# Designing a minibinder against Mycoplasmopsis pulmonis thioredoxin

The target is thioredoxin from Mycoplasmopsis pulmonis, a member of a family of small proteins that reduce disulfide bonds. The site spans the region around its active-site cysteines, the adjoining helix and a neighbouring loop.

Target sequence: METLLWKDAREKIKKGVNFVEFAAPWCPDCVMMKPVIEQVEQEIKNLNLPVNFYHVNADESGMFRKADAEVAVLRIPTHYIVKDGKQVFIGYEYFPKHILVEKIKELFK

Starting binder, 69 residues: GEEEEIERLLRRHLSEEEREFIRKILGVYRKYHGRRISARRAERFLRPMKEQGFSERAKRVFLRILRRL

Computed backbone of the complex, before any changes:
Amino acid sequence: METLLWKDAREKIKKGVNFVEFAAPWCPDCVMMKPVIEQVEQEIKNLNLPVNFYHVNADESGMFRKADAEVAVLRIPTHYIVKDGKQVFIGYEYFPKHILVEKIKELFK
Amino acid sequence: GEEEEIERLLRRHLSEEEREFIRKILGVYRKYHGRRISARRAERFLRPMKEQGFSERAKRVFLRILRRL
């Protein structure tokens, strides 16, 4: 999972299906979820689905807990799925691997 | 001390994988949050631990250690 500054990630997610994980090193839930998201990424790769996975530091994004930000990073980790620049899913904190995999698979029918 | 007892609990009852997971979480709490965690907050790690295949013993030890923080 590639780590990007938000300014770079926001350009890359304009095309295709992208999964962006917003997290921070001070966040225990983020540390817990990291291996889960890595397993999601591997499973999606094993299915040959064309999905990019990015990690963005929530504090550096400038969007954490900002009501008027372009992405609602209200709690972390934030699991943000975007297709061709359009939000299709946003979730917070714990999600099981299989739920995240299914949400991605739905975008490919 | 308390630190030594925590390490003894980690070594005696858990696998290396279980120890590393718990150490990472403890490290985040020590570095960024001090020594307090609510029982409610600690409980939300239990389902992810189960899904990663951690033992019931590891979950009980985790809760005991976090309540001491």

All structures and binding effects here are computational estimates that only experiments could confirm.

At the start, the binder's second helix lies against a largely nonpolar patch formed by target Pro25, Trp26, Pro28, Val31 and Met32. Its third helix shares that patch and adds polar contacts with target Asp29 and Tyr94. Each variant is made from, and compared with, the best design so far, called the incumbent.

Variant 1. The swaps are I25V, F45S and R47I. Binder Ile25 touches target Pro28 and Val31, binder Phe45 covers target Pro28 and Met32, and binder Arg47 has no steady partner. Computed binding holds about level, and the incumbent stays. Binder Val25 and Ser45 reach only target Met32, and the salt bridge to target Asp29 disappears. New packing elsewhere, including on target Pro35 and Val36, may compensate.

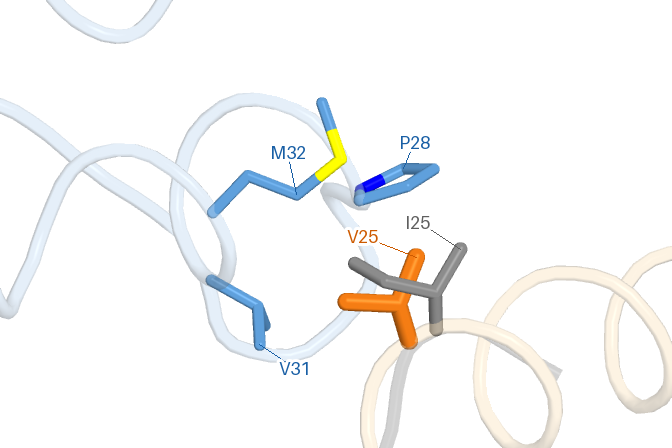
I25V beside target Pro28, Val31 and Met32, with the old side chain gray, the new one orange and target residues blue. Dashes in these pictures mark polar contacts in a single prediction; the text goes by what most predictions agree on, which may be fewer bonds.

Variant 2. Y32M, H33Y and F45N replace binder Tyr32, which rests on target Pro25 and Trp26; binder His33, which hydrogen-bonds to that tryptophan's backbone; and binder Phe45, over target Pro28 and Met32. The variant underperforms in silico. No reliable bound arrangement emerges, so lost aromatic packing is only a possible cause.

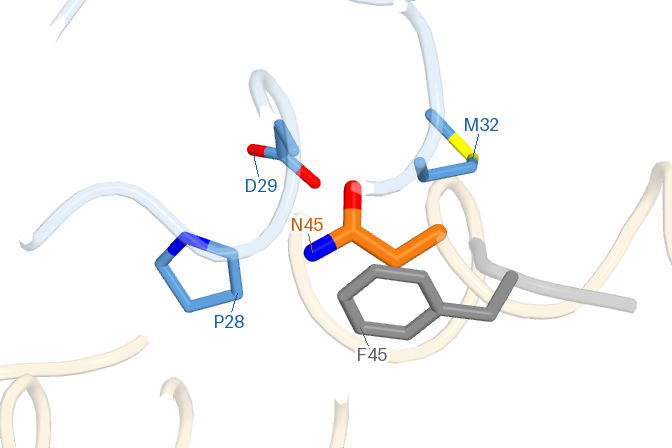
F45N overlaid on the incumbent's pose, with target Pro28, Asp29 and Met32.

Variant 3. V28A shortens a side chain touching target Trp26 and Pro28, while P48L enlarges one touching target Met32 and Tyr94. Predicted affinity falls. The binder's placement becomes uncertain, so contacts cannot explain the decline.

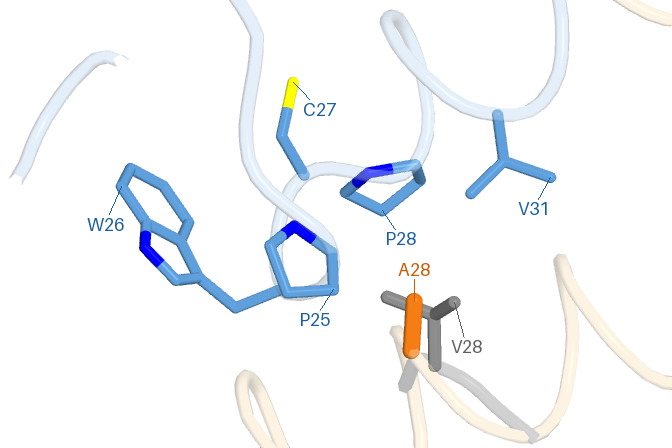
V28A near target Trp26, Pro28 and Val31.

Variant 4. Binder Arg44 forms a salt bridge with target Asp29, and binder Phe45 lies on target Pro28 and Met32. With R44A and F45M, computed binding goes down. There is no dependable pose to inspect. Alanine cannot keep the charge pair, which may contribute, but neither swap is tested alone.

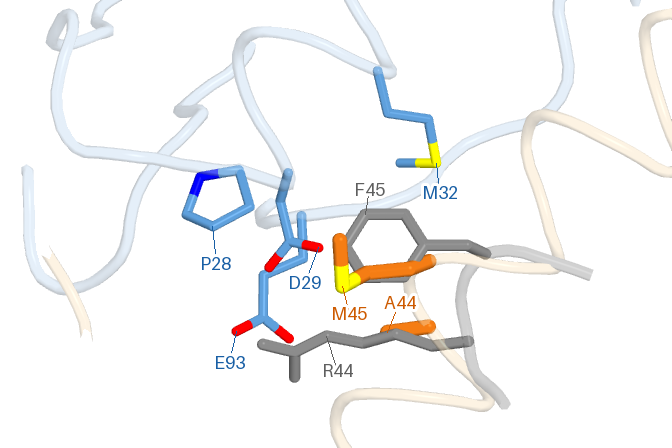
F45M and R44A superimposed on the incumbent's pose, with target Pro28, Asp29, Met32 and Glu93.

Variant 5. Y32M, R44K and E51Q alter, respectively, the ring on target Pro25 and Trp26, the salt-bridge partner of target Asp29, and a glutamate hydrogen-bonded to target Tyr94. This combination underperforms in silico and cannot be placed with confidence. Its overlap with variant 2 suggests, without proving, that binder position 32 prefers a ring.

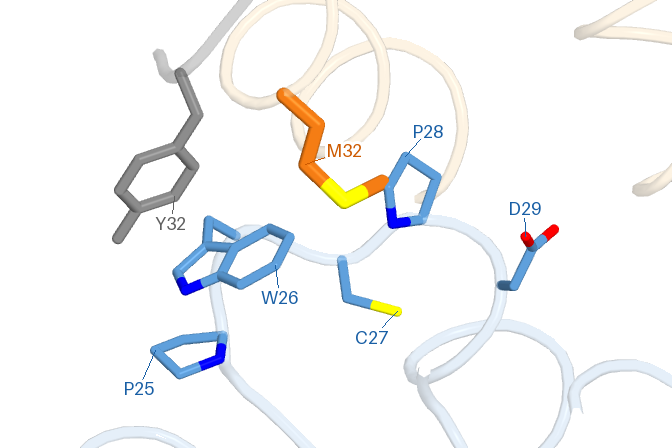
Y32M laid onto the incumbent's pose near target Pro25, Trp26 and Pro28.

Variant 6. I25M puts a flexible side chain where isoleucine meets target Pro28 and Val31, and V28Y puts a ring where valine meets target Trp26 and Pro28. The modelled interface deteriorates. Crowding near target Pro28 is conceivable, though the pose is too uncertain to show it.

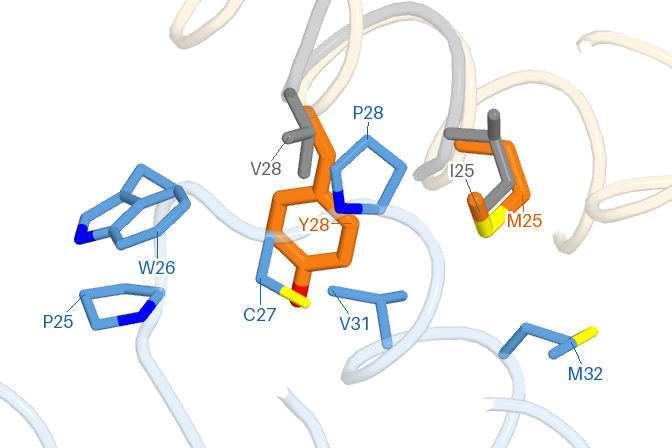
V28Y and I25M overlaid on the incumbent's pose, with target Trp26, Pro28, Val31 and Met32.

Variant 7. F21L and Q52L replace binder Phe21, which contacts target Met32, and binder Gln52, which only grazes target Met32 and Pro35. Predicted affinity rises sharply, and this becomes the incumbent. Binder Leu21 now spans target Val31, Met32 and Pro35, while binder Leu52 meets target Pro35 and Val36. Binder Met49 also reaches target Met32, and binder Glu51 gains hydrogen bonding to target Lys97. The leucines probably cover the target helix's nonpolar face more fully, although their contributions cannot be separated.

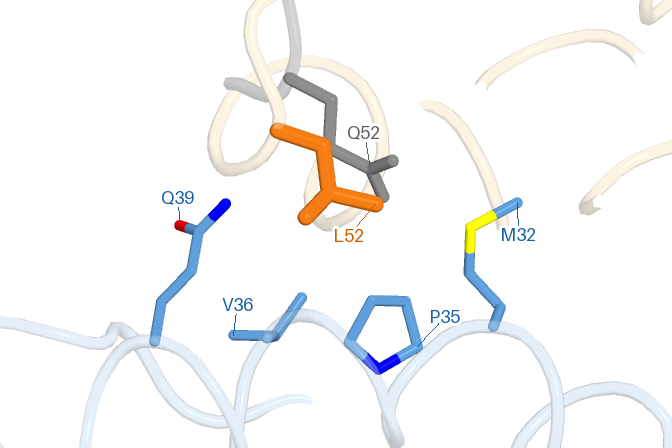
Q52L with target Met32, Pro35, Val36 and Gln39.

Variant 8. F45Y, P48A and E51D all fall in the third helix. Binder Phe45 sits by target Pro28 and Met32, binder Pro48 on target Met32 and Tyr94, and binder Glu51 against target Val36, Tyr94 and Lys97. Computed binding goes down. Binder Tyr45 adds hydrogen bonding to target Asp29 and binder Ala48 keeps proline's partners, but binder Asp51 stops packing against target Val36 and Tyr94. Aspartate's shorter reach may be the cost.

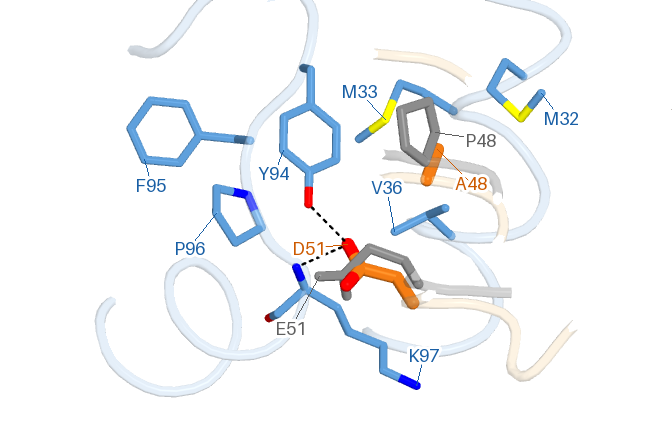
E51D and P48A among target Met32, Val36, Tyr94 and Lys97.

Variant 9. Next come I25L, R44W and E51K. In the incumbent, binder Ile25 touches target Val31 and Met32, binder Arg44 pairs with target Asp29 and Glu93, and binder Glu51 hydrogen-bonds to target Tyr94 and Lys97. Predicted affinity falls steeply. The binder shifts: its Trp44 lands on target Trp26 and Pro28, its Lys51 makes none of the glutamate's hydrogen bonds, and its Leu21 leaves the target helix. The replaced charged residues may have helped align the binder.

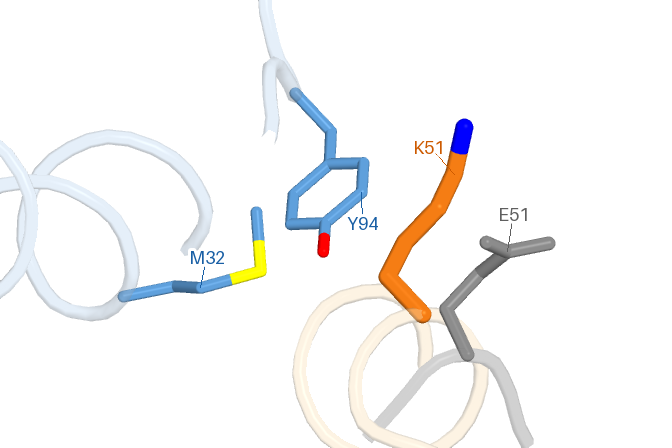
E51K with target Met32 and Tyr94, the old binder laid onto the new pose.

Variant 10. Y29Q, R47P and L52F change the binder's Tyr29, on target Pro28; its Arg47, on target Tyr94; and its Leu52, on target Pro35 and Val36. The modelled interface deteriorates severely, leaving no trustworthy pose. Another proline beside binder Pro48 could distort the helix, or phenylalanine could fit poorly where leucine sat.

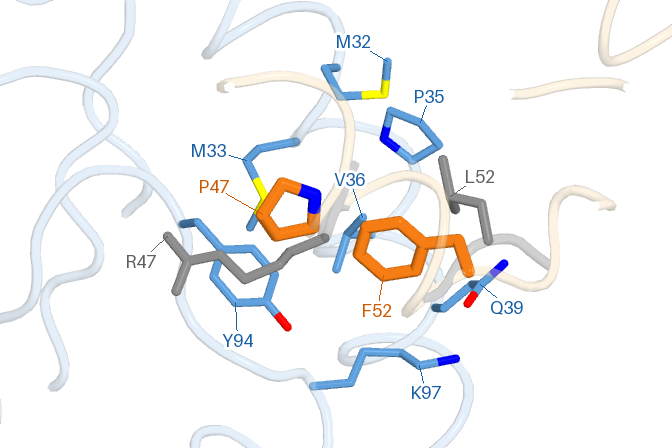
L52F and R47P superimposed on the incumbent's pose, with target Pro35, Val36 and Tyr94.

Variant 11. V28T, R47D and F62L act on binder Val28, against target Trp26 and Pro28; binder Arg47, against target Tyr94; and binder Phe62, which reaches target Met32 from the fourth helix. The result underperforms in silico. Binder Thr28 and Asp47 keep the same partners, whereas binder Leu62 loses steady contact. That loss may matter, as may adding negative charge near a site containing target Asp29 and Glu93.

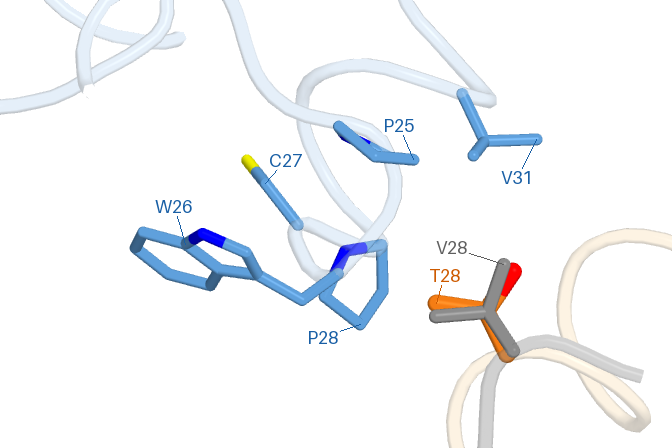
V28T alongside target Trp26, Pro28 and Val31.

Variant 12. K24V, Y29W and P48M replace a lysine brushing target Val31, a tyrosine on target Pro28, and a proline on target Met32 and Tyr94. Computed binding goes down. Binder Val24 and Trp29 pack against the same partners and binder Met48 adds target Asp29 and Met33, but binder Phe45 loses target Met32. The longer side chain may displace its neighbour, consistent with the decline when variant 3 puts leucine there.

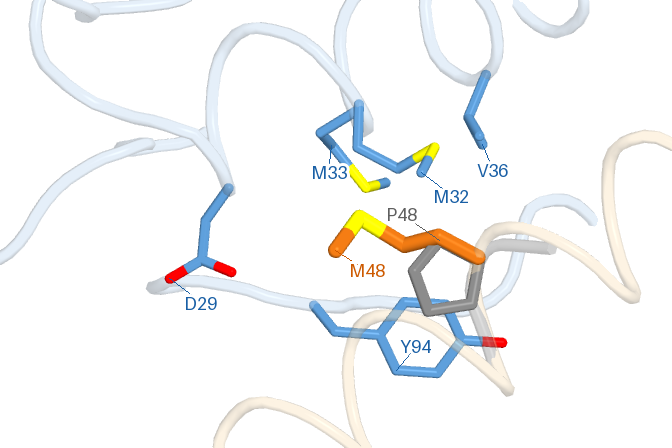
P48M amid target Asp29, Met32, Met33 and Tyr94.

Variant 13. V28T returns, now with L26V in the second helix and I37P in a loop. Binder Val28 touches target Trp26 and Pro28, while binder Leu26 and Ile37 have no consistent target contact. The variant outperforms the incumbent in silico, and all three swaps carry forward. Binder Thr28 keeps valine's partners, but binder Arg44 loses its bridge to target Asp29 and binder Phe62 leaves target Met32. These contacts do not explain the gain; an effect on the binder's own shape is possible.

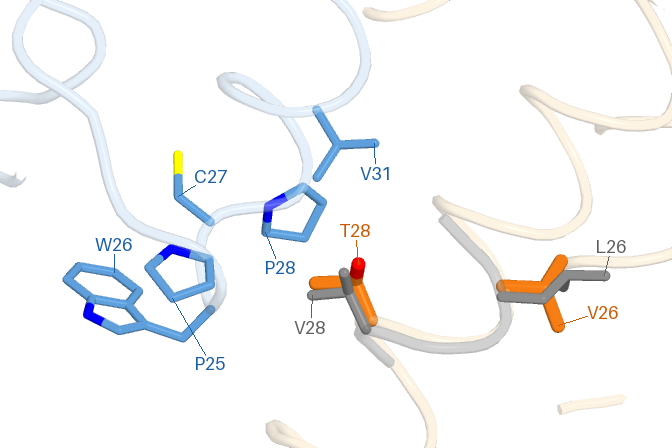
V28T and L26V, with target Trp26, Pro28 and Val31.

Variant 14. R12E accompanies F45Y and P48A. Binder Arg12, in the first helix, has no steady target partner; binder Phe45 touches target Pro28, Asp29 and Met32; and binder Pro48 touches target Met32 and Tyr94. Predicted affinity rises, making this the incumbent. Both interface positions keep their partners, binder Tyr45 hydrogen-bonds to target Asp29, and binder Leu52 reaches target Gln39, though binder Tyr32 and Glu51 lose some contact. Tyrosine plausibly suits this spot by offering a ring to the nonpolar patch and a hydroxyl to the acid. The result casts suspicion on E51D in variant 8, but R12E and the changed background prevent a clean comparison.

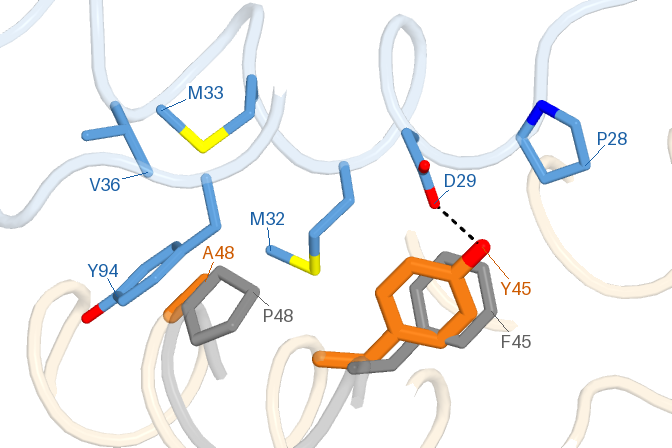
F45Y and P48A with target Pro28, Asp29, Met32 and Tyr94.

Variant 15. L21W, Y32L and L52F exchange binder Leu21, on target Val31, Met32 and Pro35; binder Tyr32, on target Trp26; and binder Leu52, on target Pro35, Val36 and Gln39. Computed binding goes down a long way, and no credible pose remains. L52F also features in the large decline of variant 10, hinting at limited room there, although either companion swap could contribute.

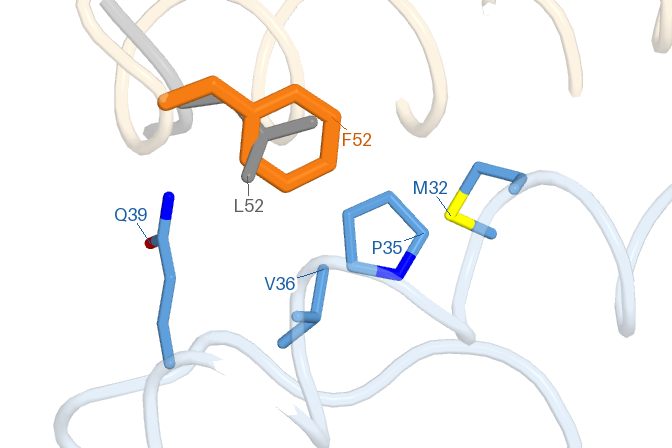
L52F near target Met32, Pro35, Val36 and Gln39.

Variant 16. K24E reverses the charge of a residue touching target Val31, and K31R changes one without a steady partner. Predicted affinity is essentially unchanged, so neither is kept. Binder Glu24 still meets target Val31, suggesting that this contact depends on the side chain's carbon stem more than its charge.

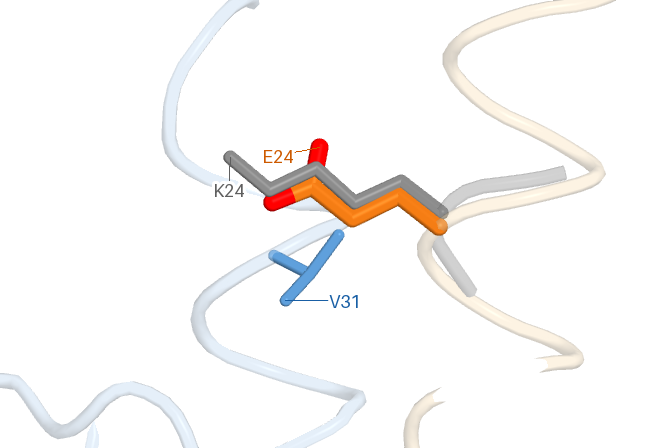
K24E next to target Val31.

Variant 17. Y45L replaces the ring that covers target Pro28 and Met32 and hydrogen-bonds to target Asp29, while R47V replaces an arginine lying on target Tyr94. The modelled interface deteriorates greatly. Binder Leu45 retains only target Met32, and binder Val47 still touches target Tyr94. Losing the ring and hydroxyl is a plausible cause, but variant 1 tolerates serine there in another background, so valine's poor fit to helices may also count.

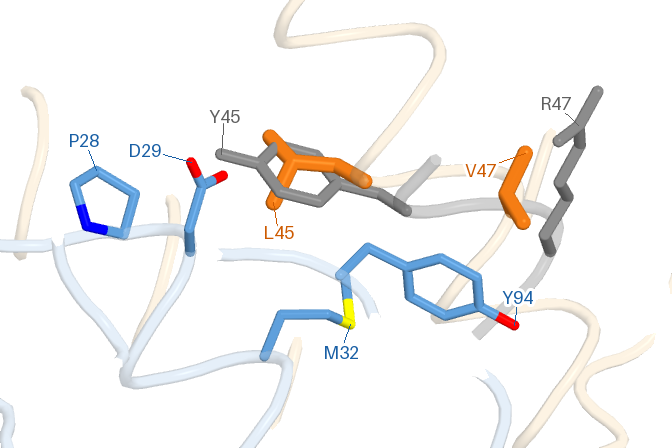
Y45L and R47V with target Pro28, Asp29, Met32 and Tyr94.

The best design is variant 14, which far outperforms the start in silico and has a confidently predicted interface. It carries R12E, F21L, L26V, V28T, I37P, F45Y, P48A and Q52L.

Final sequence: GEEEEIERLLREHLSEEERELIRKIVGTYRKYHGRRPSARRAERYLRAMKELGFSERAKRVFLRILRRL

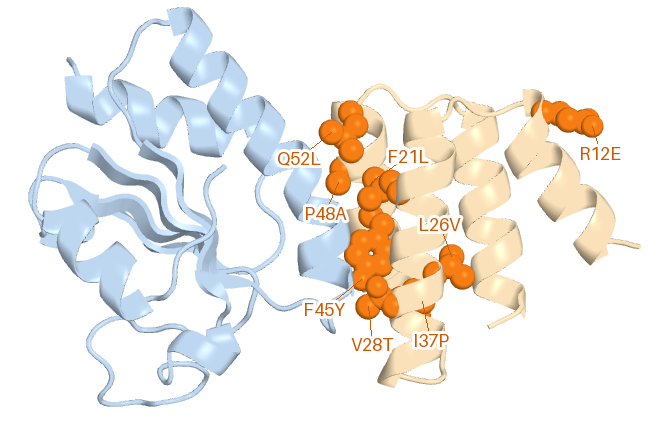
The whole final complex, with the target pale blue, the binder pale orange and side chains that differ from the start as orange spheres.

The predictions favor covering the target's nonpolar helix face, from Val31 to Val36, with medium-sized hydrophobic side chains: binder Leu21 and Leu52, supported by Ile25 and Met49. Around target Trp26 and Pro28, they favor a compact residue such as threonine at binder position 28, with binder Tyr29, Tyr32 and the hydrogen-bonding His33 retained. They also favor tyrosine at binder position 45, joining nonpolar packing to a hydrogen bond with target Asp29, together with a small residue at binder position 48. At the polar edge, the best model pairs binder Arg41 with target Asp29, binder Arg44 with target Glu93, and binder Glu51 with the backbone of target Lys97.

On the binder, the predictions disfavor bulky rings in place of Leu21 and Leu52, larger side chains at 28 and 48, loss of the ring at 32, proline at 47, and replacement of Arg44 or Glu51. Each of these preferences is inferred from swaps made in combination.